Interviewer: A histidine stands out at this site, in the loop that typically holds copper in this family. The target is a plastocyanin/azurin family copper-binding protein from Acetobacteraceae, possibly just one domain of it.

Target sequence: MRGPIVRLSPGLFLALLPAAATPSVVVPPAVAVDIADFAFGPAEIAVAPGTTIVWTNRDDIPHDVVAADAPRAFRSAPLDTDERFAFRFDREGRFPYYCSLHSRMQGVVVVR

Starting 66-residue minibinder: QRRRLKSWKWFEAAGREAIVLVYKQGTAELVIKNDDGKNRHVFFDVKGLDDDTIMEKSIQIVRLNQ

Modelled complex:
């Protein structure tokens, strides 16, 4: 006797299947900052907690992205042209940063 | 043509922090951090040099640019 297939009442789907009940992934939005003309664009940016910021170097020379305050929350390697650095900001606050190769290049991330 | 970065290294010499950036075309850029927050940029030829020689030259340049 071949049984009826599926009375899914056995709810194996229901009781045990987090993957079946939830989307696979909800990715927080990423926000872009360009590094161009020896500047961060925009220089000041406000984001919500949990936001990932991605810096992309558009200049023909290397730049980096270095937190200004101690303890230093982030420090990228030198980024060549089109290379990127990403950092997720989880805590509220004000996070000034700069390019350590060209110290007049400054920016700030405001997380609120 | 844009410079293509081959390698880099942070180091300290003569009490000063510096980074040497080595480009694929055979130029190095030495960035020397000064007490006043201004960086000094020095370029030199490294074609045919190994990493140890490049570092030795970089240290020497930092010492001479006080």
């Amino acid at each position: 006797m071949r049984g009826p297939i599926v009375r899914l009442s056995p709810g194996l789907f229901l009781a045990l299947l987090p993957a079946a009940a939830t989307p696979s992934v909800v990715v927080p939005p990423a926000v872009a900052v360009d590094i161009a003309d020896f500047a961060f664009g925009p220089a000041e940016i406000a984001v919500a907690p949990g936001t990932t910021i991605v810096w992309t170097n558009r200049d023909d020379i290397p730049h980096d992205v270095v937190a200004a305050d101690a303890p230093r929350a982030f420090r990228s390697a030198p980024l060549d042209t089109d290379e990127r650095f990403a950092f997720r900001f989880d805590r509220e606050g004000r996070f000034p940063y700069y390019c350590s190769l060209h110290s007049r290049m400054q920016g700030v991330v405001v997380v609120r | 043509q844009r410079r293509r970065l081959k390698s880099w290294k942070w180091f300290e010499a003569a009490g000063r922090e510096a980074i040497v950036l080595v480009y694929k075309q055979g130029t190095a850029e030495l960035v020397i951090k000064n007490d006043d927050g201004k960086n000094r940029h020095v370029f030199f030829d490294v074609k045919g040099l190994d990493d140890d020689t490049i570092m030795e030259k970089s240290i020497q340049i930092v010492r001479l640019n006080q």

What kind of evidence do we have?

Designer: Every structure and outcome is a model's prediction, with nothing measured in an assay. Substitutions are always in the binder, and three-letter names mean target residues unless marked otherwise. Each round is compared with the parent, the best design so far.

Interviewer: Round one changes arginine 2 to glutamine, tryptophan 8 to leucine and asparagine 39 to isoleucine. What do the originals touch?

Designer: The arginine rests on Asp60, the tryptophan covers Ala77 and Pro78, and the asparagine hydrogen-bonds to the backbone of Ser100 and Leu101. The trio is predicted to impair binding severely. No reliable pose emerges, and the blame can't be divided.

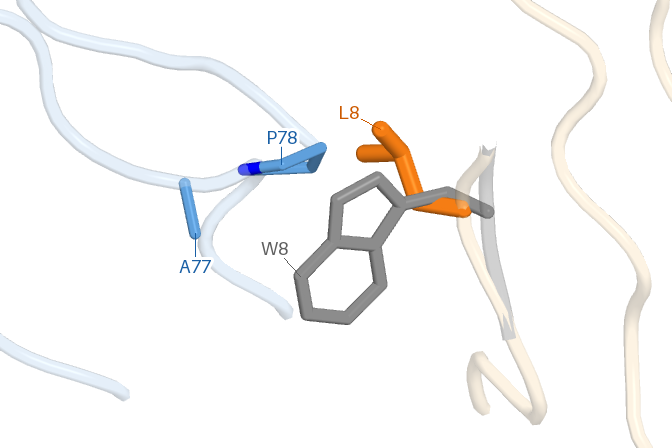
Tryptophan 8 to leucine near Ala77 and Pro78, overlaid on the parent's pose, with the old side chain gray, the new one orange and target residues blue. These views use one predicted model apiece and draw its polar contacts as dashes; only those that persist from model to model count as bonds in the text.

Interviewer: What about arginine 2 to lysine, tyrosine 23 to phenylalanine and glycine 37 to proline?

Designer: The arginine meets Asp60, the tyrosine lies against Pro62, and the glycine's backbone bonds to Ser103. These substitutions are predicted to destabilize the complex greatly, leaving its arrangement uncertain. Proline may strain a backbone suited to glycine, but it isn't tested alone.

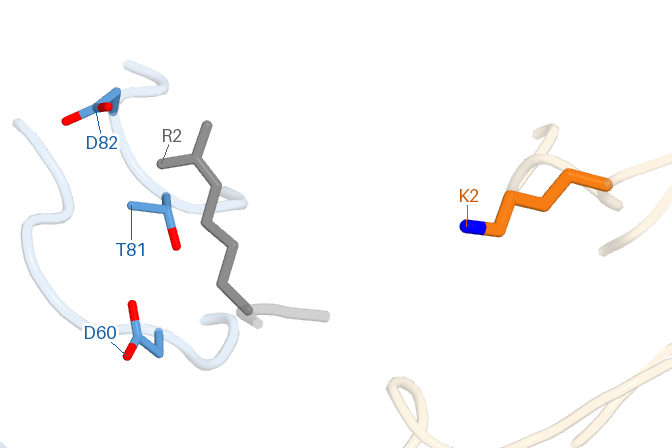
Arginine 2 to lysine, overlaid on the parent's pose, with Asp60, Thr81 and Asp82.

Interviewer: Next come tryptophan 10 to tyrosine, valine 31 to threonine and asparagine 39 to leucine.

Designer: The tryptophan, on the first strand, leans on Arg75. The valine, on the third, grazes Leu101, and the asparagine, on the fourth, has its backbone partners. The combination is predicted to improve binding and becomes the parent.

The tyrosine hydrogen-bonds to Asp64 and packs against Arg75 and Pro78. The threonine settles on Leu101, and the leucine on Leu101 and His102. Binder Leu21 also reaches Pro62, while binder Glu17 loses its salt bridge to Arg75 and binder Gly37 its bond to Ser103. The added packing and hydroxyl bond may outweigh those losses.

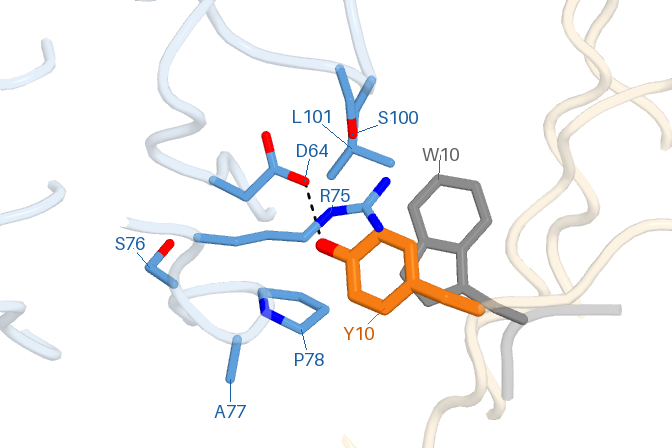
Tryptophan 10 to tyrosine, with Asp64, Arg75, Pro78 and nearby target residues.

Interviewer: And arginine 3 to valine, tyrosine 10 to leucine and glutamate 17 to serine?

Designer: The arginine contacts Ile61, the tyrosine spans Asp64, Arg75 and Pro78, and the glutamate only brushes Arg72. Together they are predicted to impair binding heavily. No dependable pose results. Losing the tyrosine's ring and hydroxyl is one possible cause.

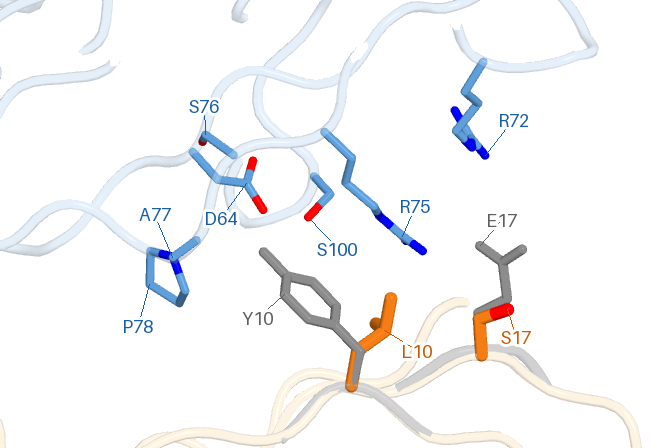
Tyrosine 10 to leucine and glutamate 17 to serine, overlaid on the parent's pose, near Asp64, Arg72, Arg75 and Pro78.

Interviewer: Round five has leucine 5 to alanine, tyrosine 10 to phenylalanine and tyrosine 23 to aspartate.

Designer: The leucine, in the opening loop, touches Pro62, Pro78 and Asp80. Tyrosine 10 bonds to Asp64, and tyrosine 23 covers Pro62. This set is predicted to destabilize the complex sharply, with no clear placement for the binder. It removes a hydroxyl and much nonpolar surface, and either could matter.

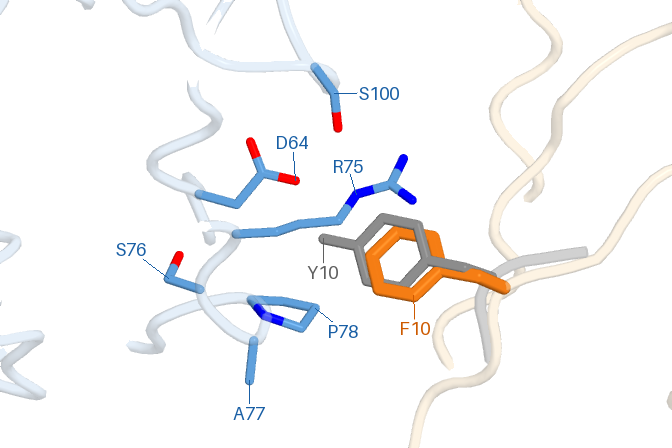
Tyrosine 10 to phenylalanine, overlaid on the parent's pose, near Asp64, Arg75 and Pro78.

Interviewer: What does threonine 31 to asparagine do alone?

Designer: The threonine sits against Leu101. Replacing it is predicted to impair binding severely, and the pose becomes unreliable. Threonine and the original valine both branch at the beta carbon, which suits a strand, and both offer a methyl to Leu101. Asparagine does neither, which may explain the loss.

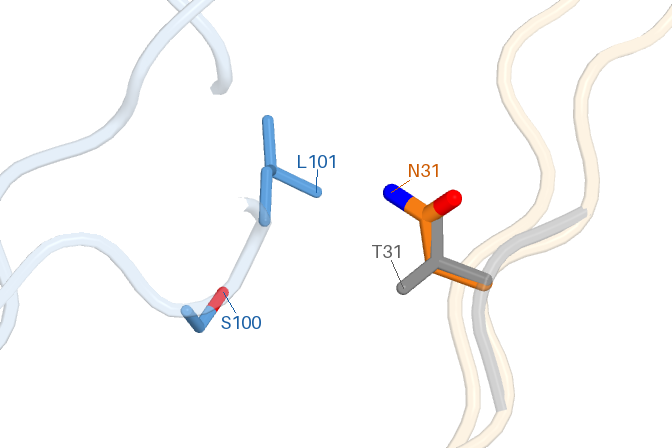
Threonine 31 to asparagine, overlaid on the parent's pose, beside Ser100 and Leu101.

Interviewer: And arginine 63 to lysine?

Designer: That arginine is on the helix, with no lasting target contact. Binding is predicted to stay about the same, so the parent stands. Lysine keeps the charge and makes no steady contact either.

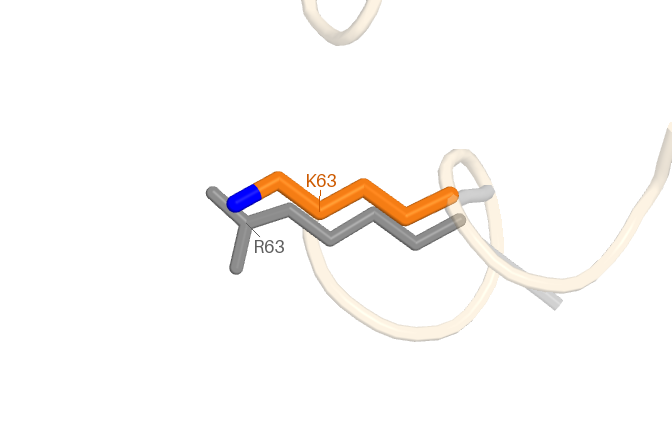
Arginine 63 to lysine, with no target residue close enough to show.

Interviewer: Round eight takes leucine 39 to asparagine, its starting identity.

Designer: The leucine lies across Leu101 and His102. The reversal is predicted to destabilize the complex, and is dropped. Asparagine regains its bonds to the backbone of Ser100 and Leu101, but in this parent nonpolar packing seems worth more, perhaps because polar groups must shed water to bond.

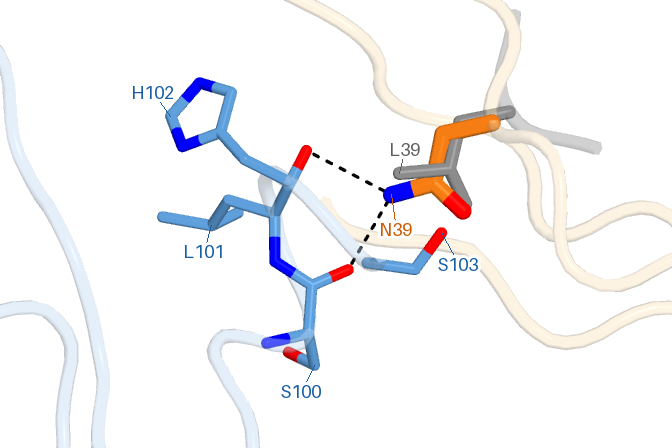
Leucine 39 to asparagine, with Ser100, Leu101, His102 and Ser103.

Interviewer: What about tryptophan 8 to leucine by itself?

Designer: The ring, on the first strand, covers Ala77 and Pro78. This one substitution is predicted to impair binding drastically, leaving no trustworthy pose. Proline stacks well against aromatic faces, and leucine probably can't replace that broad surface. This might also account for round one.

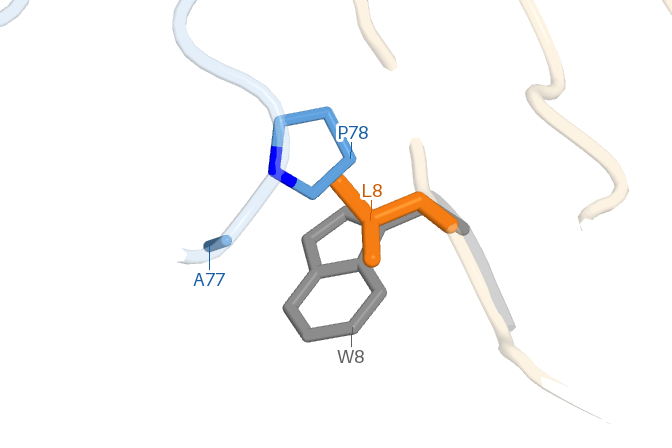
Tryptophan 8 to leucine, overlaid on the parent's pose, beside Ala77 and Pro78.

Interviewer: Then isoleucine 19 to threonine?

Designer: The isoleucine, on the second strand, packs against Leu101. The substitution is predicted to stabilize the complex, and it is carried forward into a new parent. Threonine touches the same residue, so the contacts don't explain the gain. A smaller branched side chain may simply fit more easily.

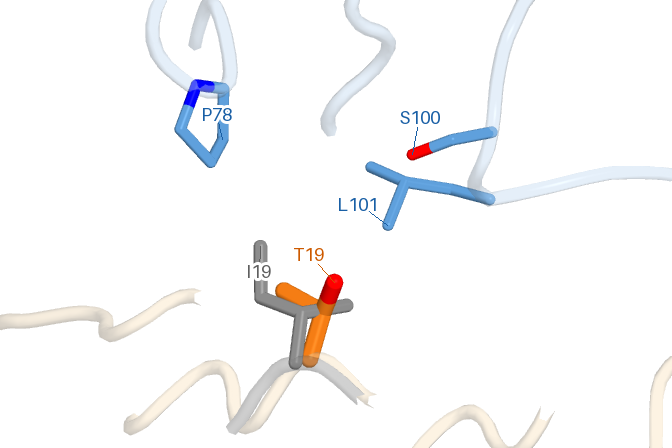
Isoleucine 19 to threonine, with Pro78, Ser100 and Leu101.

Interviewer: Round eleven combines threonine 31 to valine, lysine 33 to glutamate and leucine 39 to asparagine.

Designer: The threonine meets Leu101, the lysine skims Tyr98, and the leucine covers Leu101 and His102. Predicted binding is essentially unchanged, and the parent stays.

Valine still meets Leu101, glutamate bonds to Tyr98 and rests on Ser100, and asparagine bonds to Ser100 and Ser103. Binder Glu17 and Gly37 recover their starting contacts, binder Leu21 trades Pro62 for Leu101, and binder Arg2 loses a salt bridge to Asp82. The new polar network may offset the missing leucine.

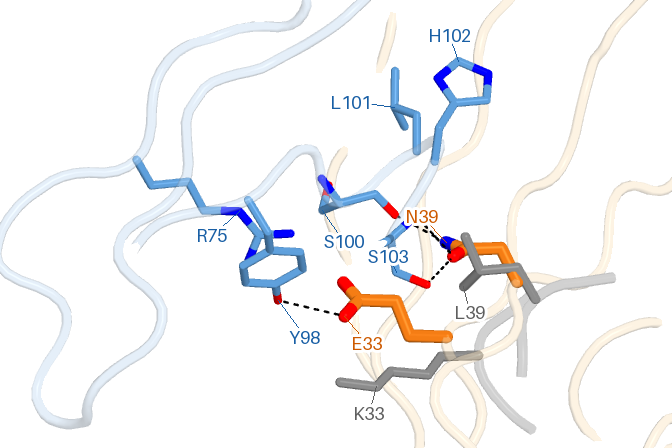
Leucine 39 to asparagine and lysine 33 to glutamate, with Tyr98, Ser100, Ser103 and nearby target residues.

Interviewer: How about arginine 3 to serine, arginine 4 to asparagine and tryptophan 8 to leucine?

Designer: Arginine 3 touches Ile61 and pairs backbones with Asp60, arginine 4 just reaches Asp80, and the tryptophan covers Ala77 and Pro78. The three are predicted to destabilize the complex greatly. No convincing pose appears. Losing the tryptophan could suffice, so this says little about the arginines.

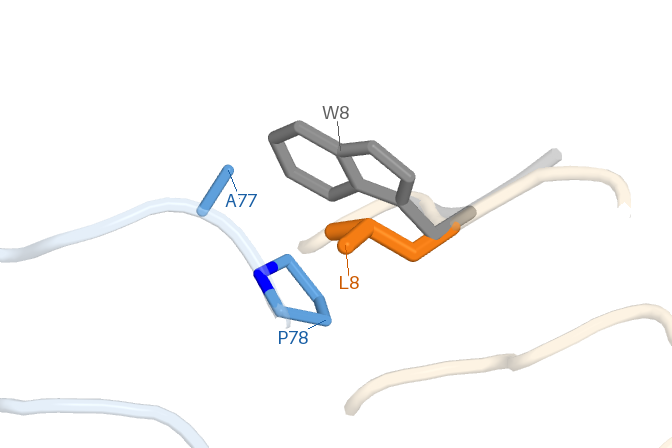
Tryptophan 8 to leucine, overlaid on the parent's pose, with Ala77 and Pro78.

Interviewer: Arginine 63 to lysine comes up again, in the newer parent.

Designer: The arginine still has no steady partner on the target. Again binding is predicted to hold level, and the substitution isn't kept. Lysine gains no contact. Binder Arg2 loses its bridge to Asp82, suggesting that bridge is dispensable.

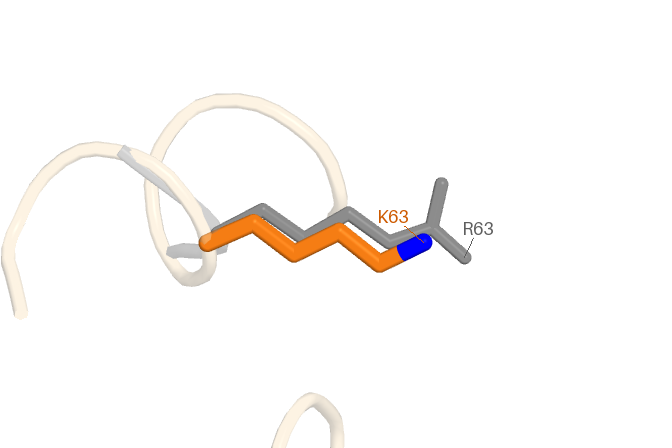
Arginine 63 to lysine, with no target residue within drawing range.

Interviewer: Next are leucine 5 to isoleucine, leucine 39 to aspartate and histidine 41 to tyrosine.

Designer: Leucine 5 packs on Asp80 and bonds to it through the backbone, leucine 39 covers Leu101 and His102, and the histidine bonds to the backbone of Leu101. The group is predicted to impair binding greatly.

Yet isoleucine keeps Asp80 and adds Pro62 and Pro78, aspartate bonds to Ser103, and tyrosine retains the bond to Leu101. A charge beside a nonpolar patch may be costly, though the contacts identify no single cause.

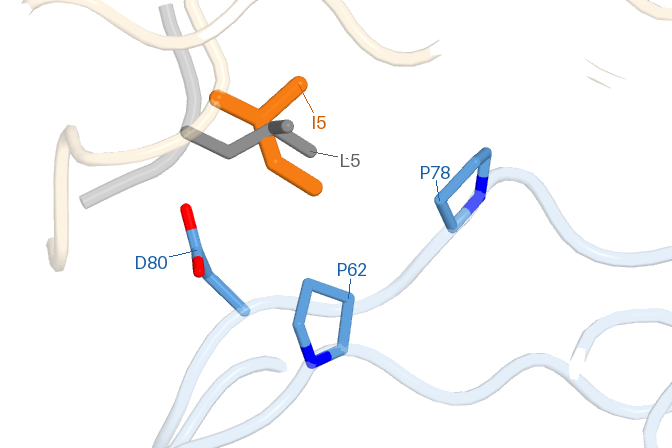
Leucine 5 to isoleucine, with Pro62, Pro78 and Asp80.

Interviewer: What happens with only threonine 31 to valine?

Designer: The threonine rests on Leu101. The complex is predicted to be about as stable as before, so threonine stays. Valine keeps that contact, though binder Leu21 slips off Pro62. Branched shape appears to matter more here than the hydroxyl.

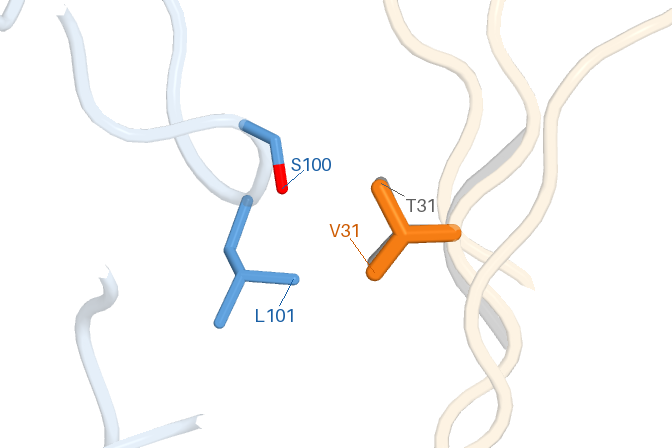
Threonine 31 to valine, beside Ser100 and Leu101.

Interviewer: And leucine 21 to phenylalanine?

Designer: This second-strand leucine touches both Pro62 and Pro78. The swap is predicted to destabilize the complex severely, and the binder finds no well-defined position. A rigid ring is probably too bulky for the space by those prolines.

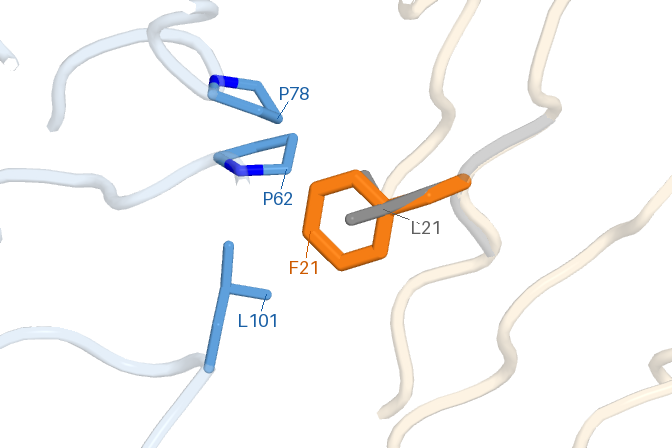
Leucine 21 to phenylalanine, overlaid on the parent's pose, with Pro62, Pro78 and Leu101.

Interviewer: What about glutamate 17 to glutamine?

Designer: The glutamate forms a salt bridge with Arg72 in this parent. Little change in binding is predicted, and the parent remains. Glutamine holds no steady contact, so the bridge seems to add little, as is common for charge pairs exposed to water.

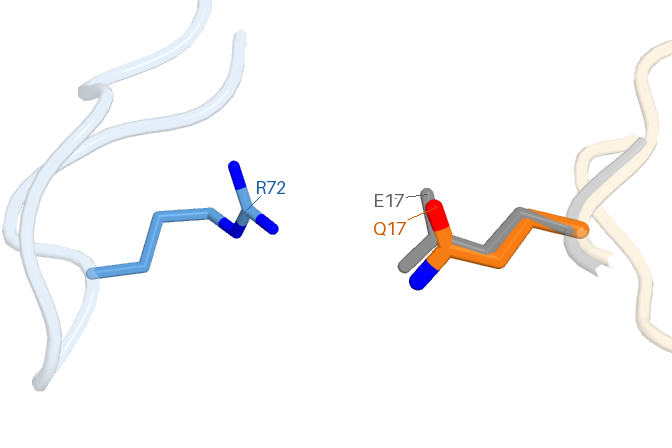
Glutamate 17 to glutamine, with Arg72.

Interviewer: And tyrosine 23 to tryptophan?

Designer: The tyrosine, also on the second strand, lies against Pro62. Tryptophan is predicted to impair binding substantially. It still touches Pro62, and binder Arg2 loses Asp82, but that loss has been harmless before. The contacts leave this unexplained, though the larger ring may fit poorly.

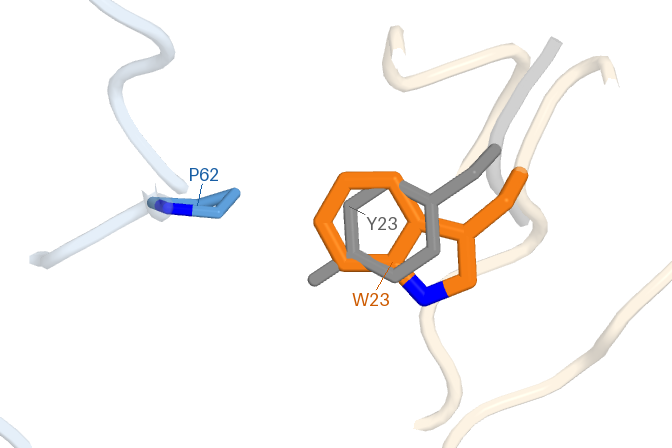
Tyrosine 23 to tryptophan, beside Pro62.

Interviewer: What does arginine 2 to asparagine do?

Designer: The arginine touches Asp60 and Thr81 and bridges to Asp82. Binding is predicted to remain much the same, and the substitution isn't adopted. Asparagine merely brushes Asp80, so the arginine's contacts at the chain's tip seem optional.

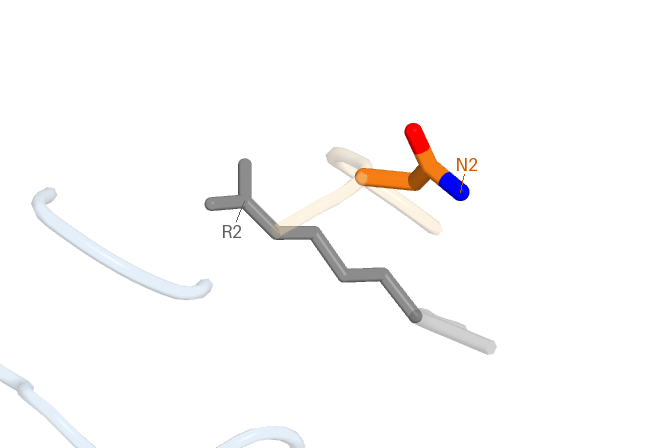
Arginine 2 to asparagine, with the parent overlaid on the new pose and no target residue close enough to show.

Interviewer: Which design comes out best overall?

Designer: The one from round ten, carrying tryptophan 10 to tyrosine, isoleucine 19 to threonine, valine 31 to threonine and asparagine 39 to leucine. Together they are predicted to improve binding greatly over the start, with a confidently modelled interface.

Final sequence: QRRRLKSWKYFEAAGREATVLVYKQGTAELTIKNDDGKLRHVFFDVKGLDDDTIMEKSIQIVRLNQ

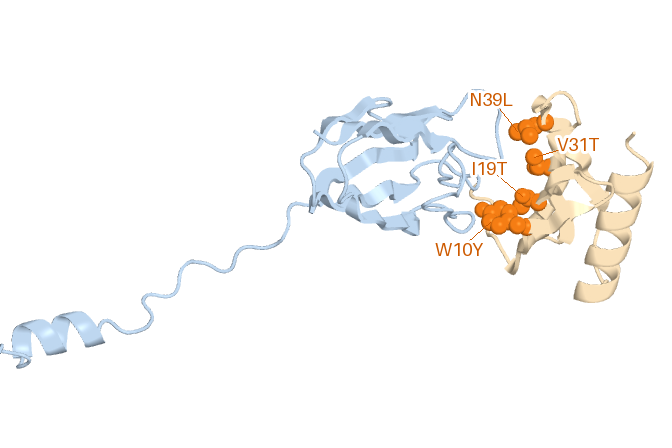
The whole final complex, with the target pale blue, the binder pale orange and side chains that differ from the start as orange spheres.

Interviewer: So what does this target want from a binder?

Designer: The predictions favor closely fitted packing on two patches. For the one formed by Pro62, Ala77 and Pro78, they favor tryptophan at binder position 8, leucine at 21 and tyrosine at 23. Tyrosine at 10 adds a bond to Asp64, though it is never tested alone.

Around Leu101 and His102, they favor threonine at 19, threonine or valine at 31, and leucine at 39, where asparagine breaks even only alongside other substitutions. The salt bridges from positions 2 and 17 look optional. The predictions argue against leucine at 8, bulkier side chains at 21 or 23, and asparagine at 31.